Researcher: The target is a Cyanovirin-N domain-containing protein from Fusarium: MHVSSTLLLPLSLVAFSSALRTGCRDGEVAVGTWQTCTLGDPRGGPSCGDLHATIYANDCGMISYSRNEGDICDVDGGWPSGYGLRCDNNNPSIAYTTGGNFGNCYRKGTNCSPIPFTHYYASWCCSRL

The starting nanobody, numbered sequentially along its chain, is: QVQLVESGGGSVQAGGSLRLSCAASGSTSSIKLMGWFRQAPGKEREGVAALSTSDGKTYYANSVKGRFTVSLDNAKNTVYLQMNSLKPEDTALYYCAATALDLRDDGYYNPEGYWGQGTQVTVSA

The predicted pose of the binder on its target:
């Protein structure tokens, strides 16, 4: 029972009914980015910078991200020890985590919801190797 | 957990200035961005200004560049919005907002958004 989660979270039934997921299969991870944005015009596109390659759990939790600015396959280093991405032909091929490695990556267009100043995009799913 | 409390709103004549403050409390070391949104009656909420706590980089909506300045006092965990050369079009409810990466028990991070209650700014012609 998650009674404690209702004490820390608003008592919003919406949170229970719309839990975020990447759309990847059970046991997979997602690969994408998070990005700092100001939301000056929600329909006209915000001013964005600070793009970071990111590995997501299926509940949109951030397993890890590179501290260096860069897109998924453009970033060089910046990962905590044991985490990272390998790319082949500008596509992610392996996601490294301390809990195991994930490969056989495929495109899956999914988005974790934005929060203030930040957009979260998960664009690949990778299966446990 | 982060709490945000705004202050400094009020009424001012066009051409005037106001300074908004937003004090953050709780798990403030997890905050990665702080800043301001606003919402005028009948309009969608829009971002105004933001500041990254890691490198101090600032971001501004085009409509406020050169007139508004966002800044951070790390010792007080307080972000400010200095608003100069105010126009009637700046009339809105101003919200402080923050993005944090909250550490989970499994070592992953939850990105979380926090909002203040808002403070009214009214600019008379």
């Amino acid at each position: 029972m998650h009674v404690s989660s209702t004490l820390l979270l608003p008592l919003s039934l919406v949170a229970f009914s719309s839990a975020l997921r990447t759309g990847c299969r059970d046991g997979e991870v997602a690969v994408g980015t998070w990005q700092t944005c100001t939301l000056g015009d929600p329909r006209g596109g915000p001013s964005c910078g600070d793009l970071h390659a990111t590995i997501y759990a299926n509940d949109c939790g951030m397993i890890s991200y590179s501290r260096n600015e860069g897109d998924i396959c453009d970033v060089d280093g910046g990962w905590p020890s044991g985490y990272g991405l390998r790319c082949d032909n500008n596509n992610p091929s392996i996601a490294y985590t301390t809990g195991g490695n994930f490969g056989n990556c495929y495109r899956k267009g999914t988005n974790c919801s934005p929060i203030p100043f930040t957009h979260y995009y998960a664009s690949w799913c990778c299966s446990r190797l | 957990q982060v709490q945000l409390v705004e202050s400094g709103g009020g009424s001012v004549q066009a051409g005037g200035s106001l300074r908004l403050s937003c004090a953050a409390s709780g798990s403030t070391s997890s905050i990665k961005l702080m800043g301001w949104f606003r919402q005028a009656p009948g309009k969608e909420r829009e971002g105004v200004a933001a500041l990254s706590t890691s490198d101090g980089k600032t971001y501004y909506a085009n409509s406020v560049k050169g007139r508004f300045t966002v800044s951070l006092d790390n010792a007080k965990n307080t972000v400010y919005l200095q608003m100069n050369s105010l126009k009637p079009e700046d009339t809105a409810l101003y919200y402080c907002a923050a993005t944090a990466l909250d550490l989970r028990d499994d070592g992953y991070y939850n990105p979380e958004g926090y909002w203040g209650q808002g403070t009214q700014v009214t600019v008379s012609a």

Modeller: Every structure and binding effect we discuss is computed rather than measured.

Researcher: Do T99N and L101I, both in CDR3, reduce the binder's affinity?

Modeller: Yes, predicted affinity falls sharply. In the parent, Thr99 rests against target Ile115 and hydrogen-bonds to the Pro116 backbone, while binder Leu101 meets target Tyr65. The mutant cannot be placed reliably, and neither mutation can be blamed alone.

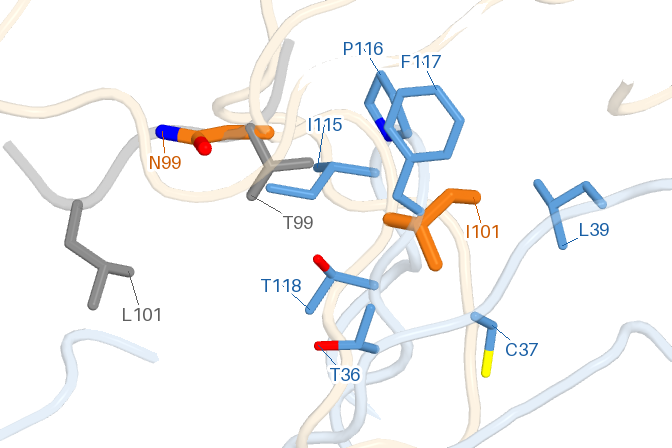
T99N and L101I on the parent's pose near target Ile115, Pro116 and Phe117, with old side chains gray, new ones orange and target residues blue. Only one of the repeated predictions is pictured each time, with dashes for its possible hydrogen bonds; some don't hold up in repeat predictions, and the text doesn't count them.

Researcher: Estimate whether L33P in CDR1 improves, impairs or maintains binding.

Modeller: It likely impairs it severely. Binder Leu33 lies against target Thr36 and Phe117, and with proline no dependable pose emerges. Proline may shorten that nonpolar reach or distort the backbone.

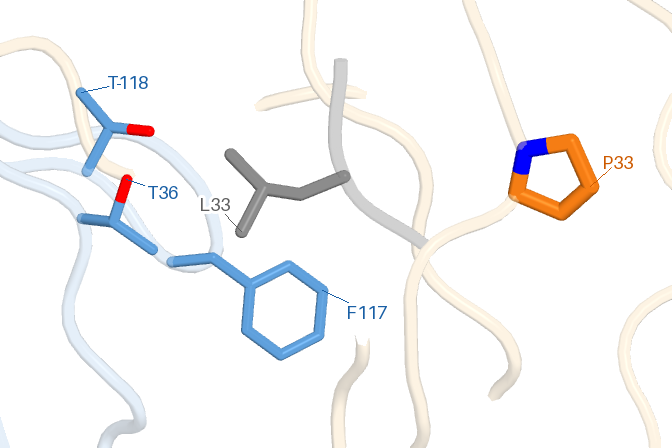
L33P on the parent's pose, beside target Thr36, Phe117 and Thr118.

Researcher: Would dropping L33T with Y114V from the panel mean missing a better binder?

Modeller: No, predicted binding is about the same, so the parent stays. Binder Thr33 keeps leucine's partners, hydrogen-bonds to target Thr36 and reaches Thr118, which may offset its smaller nonpolar surface. In CDR3, residue 114 only grazes the target either way.

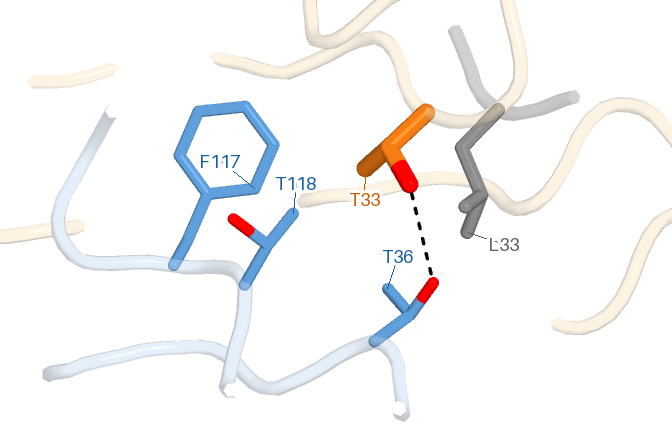
L33T with target Thr36, Phe117 and Thr118.

Researcher: Suppose someone swaps in Y59F in CDR2 and Y109K in CDR3. Is that an upgrade?

Modeller: Yes, a predicted upgrade, and this becomes the parent. Binder Phe59, lacking tyrosine's hydroxyl, keeps target Thr38 but leaves Thr36. Binder residue 109 trades a backbone hydrogen bond with target Met62 for one with Tyr65. The binder also repositions, bringing its Leu101 onto target Trp34 and its Leu103 onto target Thr36 and Thr38. That packing may explain the gain, but neither mutation is isolated.

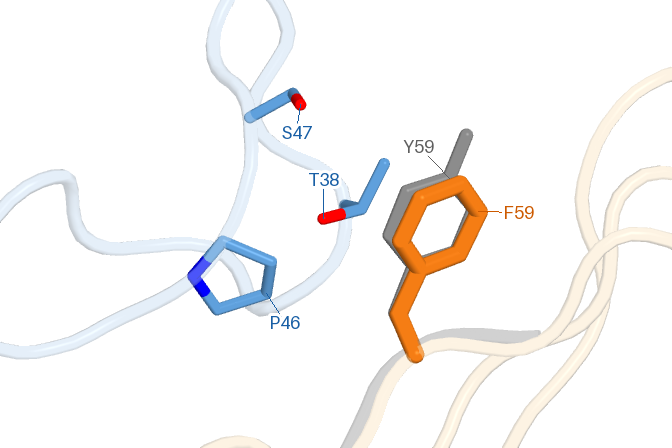
Y59F near target Thr38, Pro46 and Ser47, with the old binder laid onto the new pose.

Researcher: Do T99V and L101F in CDR3 reduce affinity?

Modeller: No, predicted affinity rises greatly, and both carry forward. Binder Val99 contacts target Phe117, as threonine does in the parent, while binder Phe101 extends leucine's contact with target Trp34 to Thr36. The pose moves again, and binder Leu103 relocates to target His52 and Tyr65. A methyl replacing a hydroxyl, together with a broad ring, plausibly suits this aromatic surface.

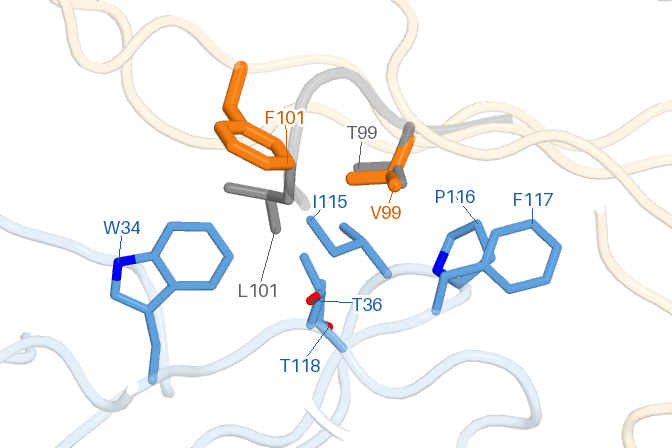
T99V and L101F near target Trp34, Thr36 and Phe117, with the old binder laid onto the new pose.

Researcher: What is your estimate for G113Q in CDR3?

Modeller: It likely impairs binding badly. Binder Gly113 only brushes target Ile115 and Pro116, and the mutant has no trustworthy placement. Such faint contacts don't explain the loss, though glutamine may lack the room or flexibility needed.

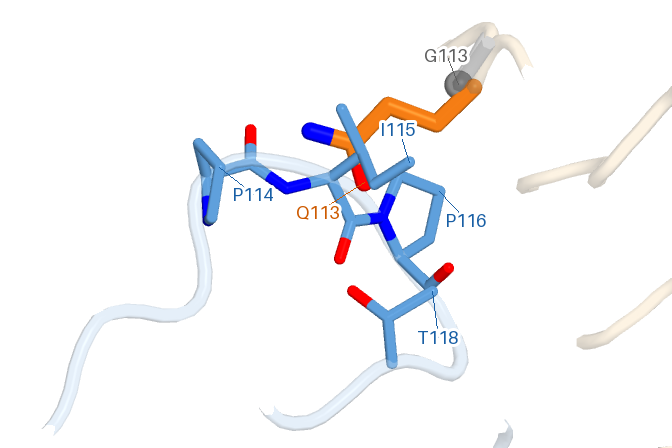
G113Q on the parent's pose, near target Ile115 and Pro116.

Researcher: If I drop L33G with L103V, do I miss a better binder?

Modeller: No, predicted binding declines steeply, and the pose becomes uncertain. The parent's Leu33 contacts target Thr36 and Phe117, and its CDR3 Leu103 contacts target His52, Tyr65 and Arg67. Shortening both probably removes useful packing.

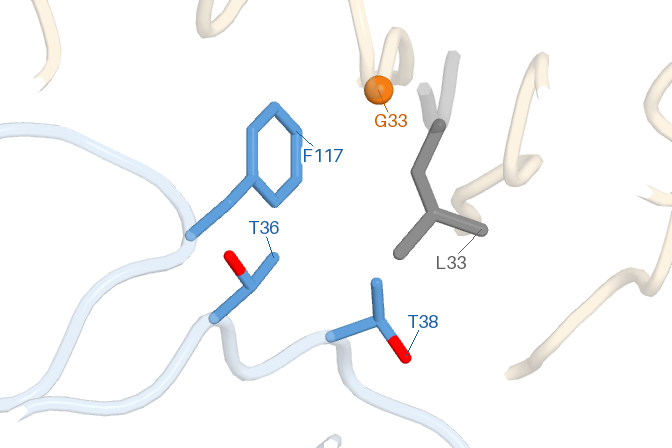
L33G with target Thr36, Thr38 and Phe117.

Researcher: Suppose Y108N goes into CDR3. Is that an upgrade?

Modeller: Yes, modelled binding improves, making this the parent. Binder Tyr108 lies against target Tyr65, Arg67 and Pro80 and hydrogen-bonds to the Tyr65 backbone. Asparagine instead bonds to the target's Ile63 backbone, Ser64 and Tyr83, still touching Pro80. A compact polar group seems to fit better than the ring.

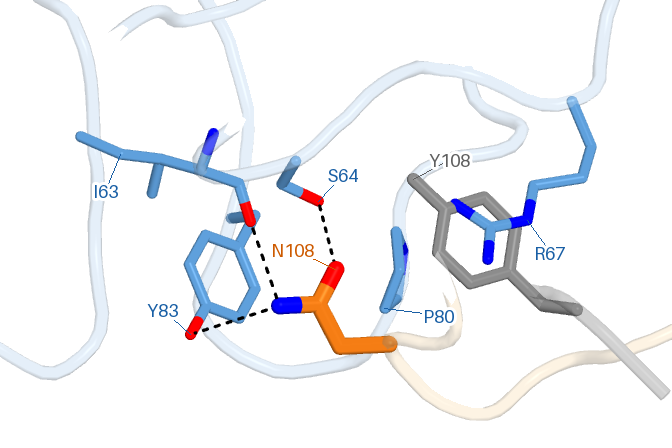
Y108N near target Ile63, Ser64 and Tyr83, with the old binder laid onto the new pose.

Researcher: Do A97Y and D105H in CDR3 weaken binding?

Modeller: Yes, predicted affinity drops heavily. Binder Tyr97 retains alanine's contacts with target Pro116 and Phe117 and adds a hydrogen bond to the Pro116 backbone, but binder His105 loses aspartate's backbone bond to target Arg67. The binder shifts, gaining contacts through its Lys57 and Phe59 while losing some through Ala50, Val99 and Phe101. The added bulk may displace a better arrangement.

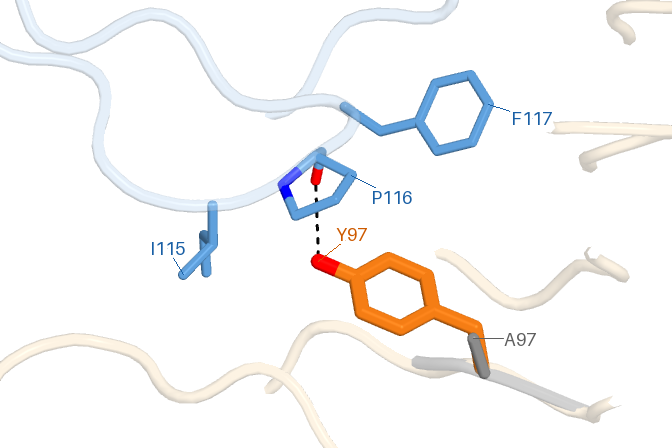
A97Y near target Pro116 and Phe117, with the old binder laid onto the new pose.

Researcher: Estimate how L33Y with G107A affects binding.

Modeller: The pair likely impairs it greatly. Binder Tyr33 merely skims target Phe117, giving up leucine's packing there and on Thr36. In CDR3, Ala107 loses glycine's backbone hydrogen bond to target Arg67, and binder Asp105 loses its own as the pose changes. Either larger side chain could be responsible.

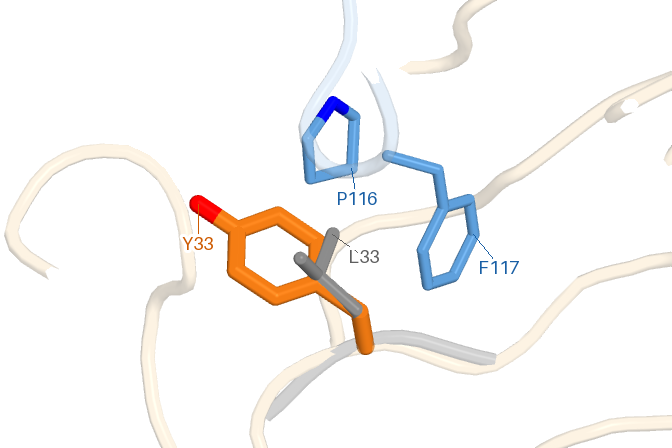
L33Y near target Pro116 and Phe117, with the old binder laid onto the new pose.

Researcher: Would leaving out N110V with P111E, in CDR3, cost me a better binder?

Modeller: No, predicted binding is far weaker, with no settled pose. Binder Asn110 hydrogen-bonds to the backbone of target Met62 and Ile63, and binder Pro111 nestles against target Trp34, Met62 and Tyr65. Valine's side chain cannot hydrogen-bond, and glutamate brings charge to a largely nonpolar patch, so both may hurt.

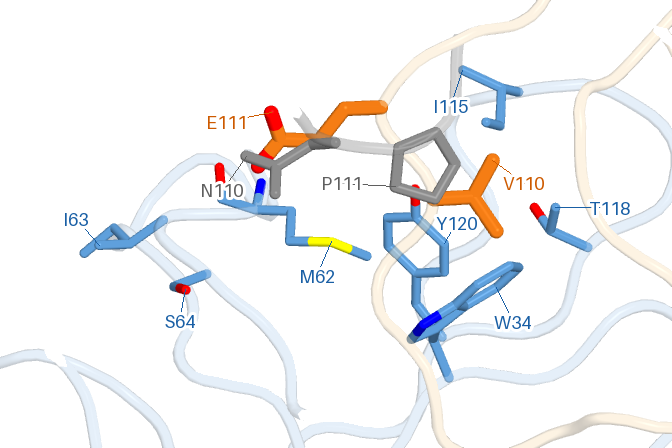
N110V and P111E on the parent's pose, near target Trp34, Met62 and Ile63.

Researcher: Suppose L33T comes with A50Y in CDR2. Is that an upgrade?

Modeller: No, a major predicted downgrade, without a reliable pose. Binder Leu33 and Ala50 share target Phe117 and touch Thr36 and Thr38 respectively. Since an earlier mutant tolerates Thr33, crowding by tyrosine is the likelier cause, although the parent differs.

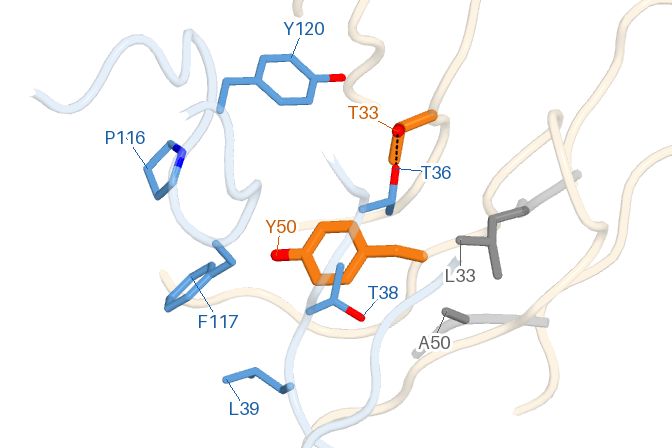
L33T and A50Y with target Thr36, Thr38 and Phe117.

Researcher: Does N108D reduce affinity?

Modeller: No, predicted affinity seems steady, and the parent keeps Asn108. Aspartate is similar in size but charged; it loses the hydrogen bonds to target Ile63, Ser64 and Tyr83 and only grazes Arg67 and Pro80. The contacts don't explain this tolerance, which cautions against treating those bonds as essential.

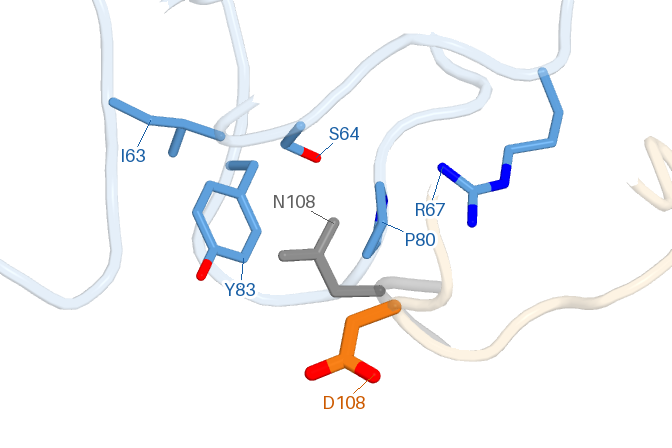
N108D with target Ser64, Arg67, Pro80 and Tyr83.

Researcher: Should I expect N108L with Y114I to improve, impair or maintain binding?

Modeller: Expect a large impairment. Binder Leu108 replaces asparagine's hydrogen bonds with packing against target Tyr65, Arg67 and Pro80, and binder Asp105 loses its backbone bond to that arginine. Binder residue 114 still scarcely reaches target Pro116. Leucine packs much as Tyr108 does, suggesting that larger, less polar groups fit poorly, though Y114I may contribute.

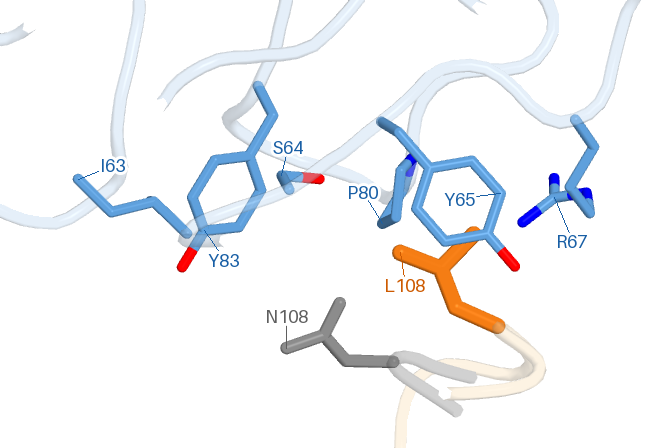
N108L with target Tyr65, Arg67 and Pro80.

Researcher: If I skip A98K with K109D in CDR3, am I missing a better binder?

Modeller: No, computed binding is much worse, and the placement is unclear. Binder Ala98 lightly touches target Pro116 and Phe117, while binder Lys109 makes a backbone hydrogen bond to target Arg67. That bond need not depend on lysine, so the contacts leave the cause open; bulk at 98 or reversed charge at 109 could matter.

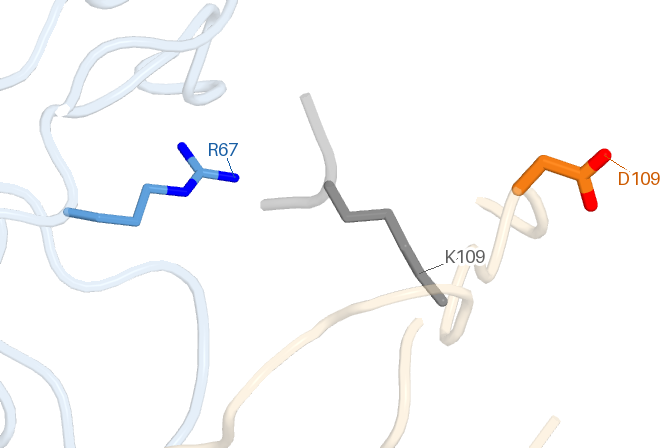
K109D on the parent's pose, beside target Arg67.

Researcher: Suppose someone swaps in N108G. Is that an upgrade?

Modeller: No, a predicted downgrade. Glycine gives up asparagine's bonds to target Ile63, Ser64 and Tyr83, just brushing Arg67 and Pro80. Aspartate does likewise without penalty, so the cost may instead come from a more flexible loop.

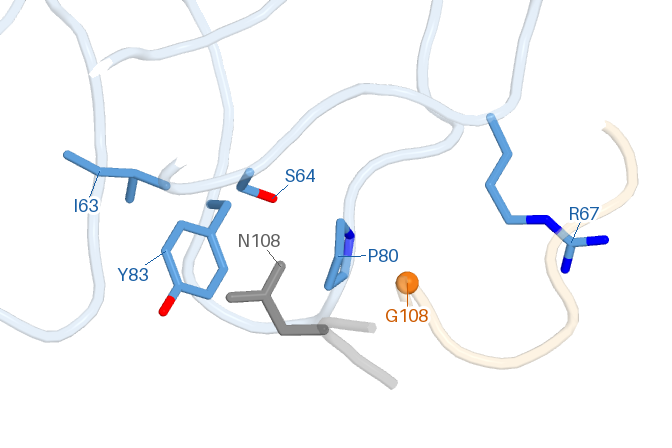
N108G with target Ser64, Arg67, Pro80 and Tyr83.

Researcher: Do L33Y and A98S reduce affinity?

Modeller: Yes, predicted affinity falls a long way, and no convincing pose remains. Binder Leu33 sits against target Thr36 and Phe117, whereas binder Ala98 makes little contact. Both Tyr33 mutants fare badly, suggesting the ring is too large, but neither isolates it.

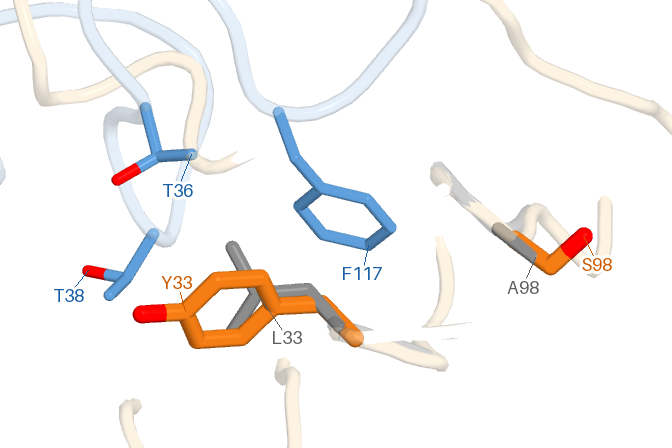
L33Y and A98S on the parent's pose, near target Thr36, Thr38 and Phe117.

Researcher: Which design comes out best?

Modeller: The one carrying Y59F, T99V, L101F, Y108N and Y109K, which has a confidently modelled interface and far better predicted binding than the start: QVQLVESGGGSVQAGGSLRLSCAASGSTSSIKLMGWFRQAPGKEREGVAALSTSDGKTFYANSVKGRFTVSLDNAKNTVYLQMNSLKPEDTALYYCAAVAFDLRDDGNKNPEGYWGQGTQVTVSA

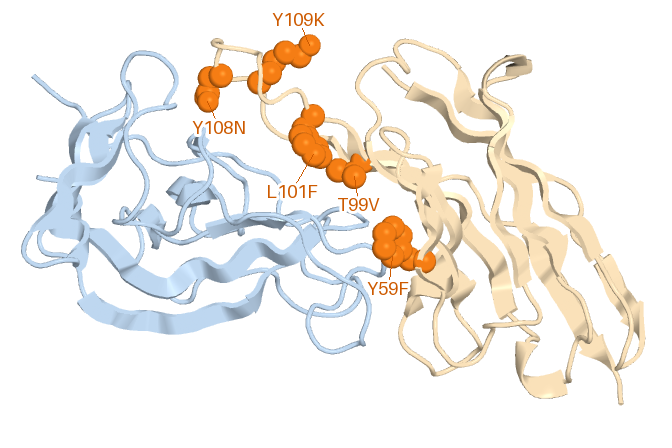
The final complex, with the target pale blue, the binder pale orange and side chains that differ from the start as orange spheres.

Researcher: What does this target want from a binder?

Modeller: The predictions favor nonpolar cover for target Pro116 and Phe117, supplied by binder Leu33, Ala50, Ala97 and Val99 with framework Phe37 and Trp115. They also favor binder Phe101 and Pro111 against target Trp34, binder Phe59 against target Thr38, and binder Leu103 against target His52 and Tyr65.

On the polar side, binder residues 105, 107 and 109 make backbone hydrogen bonds to target Arg67, and binder Asn110 bonds to the backbone of target Met62 and Ile63. Binder position 108 does best with a short polar side chain, asparagine or aspartate.

In the binder, the predictions disfavor proline at 33, glycine at 108 and glutamine at 113. Less certainly, since the mutations come in pairs, they argue against glycine or tyrosine at 33, extra bulk at 50, 97, 98 or 107, and replacing Asn110 and Pro111.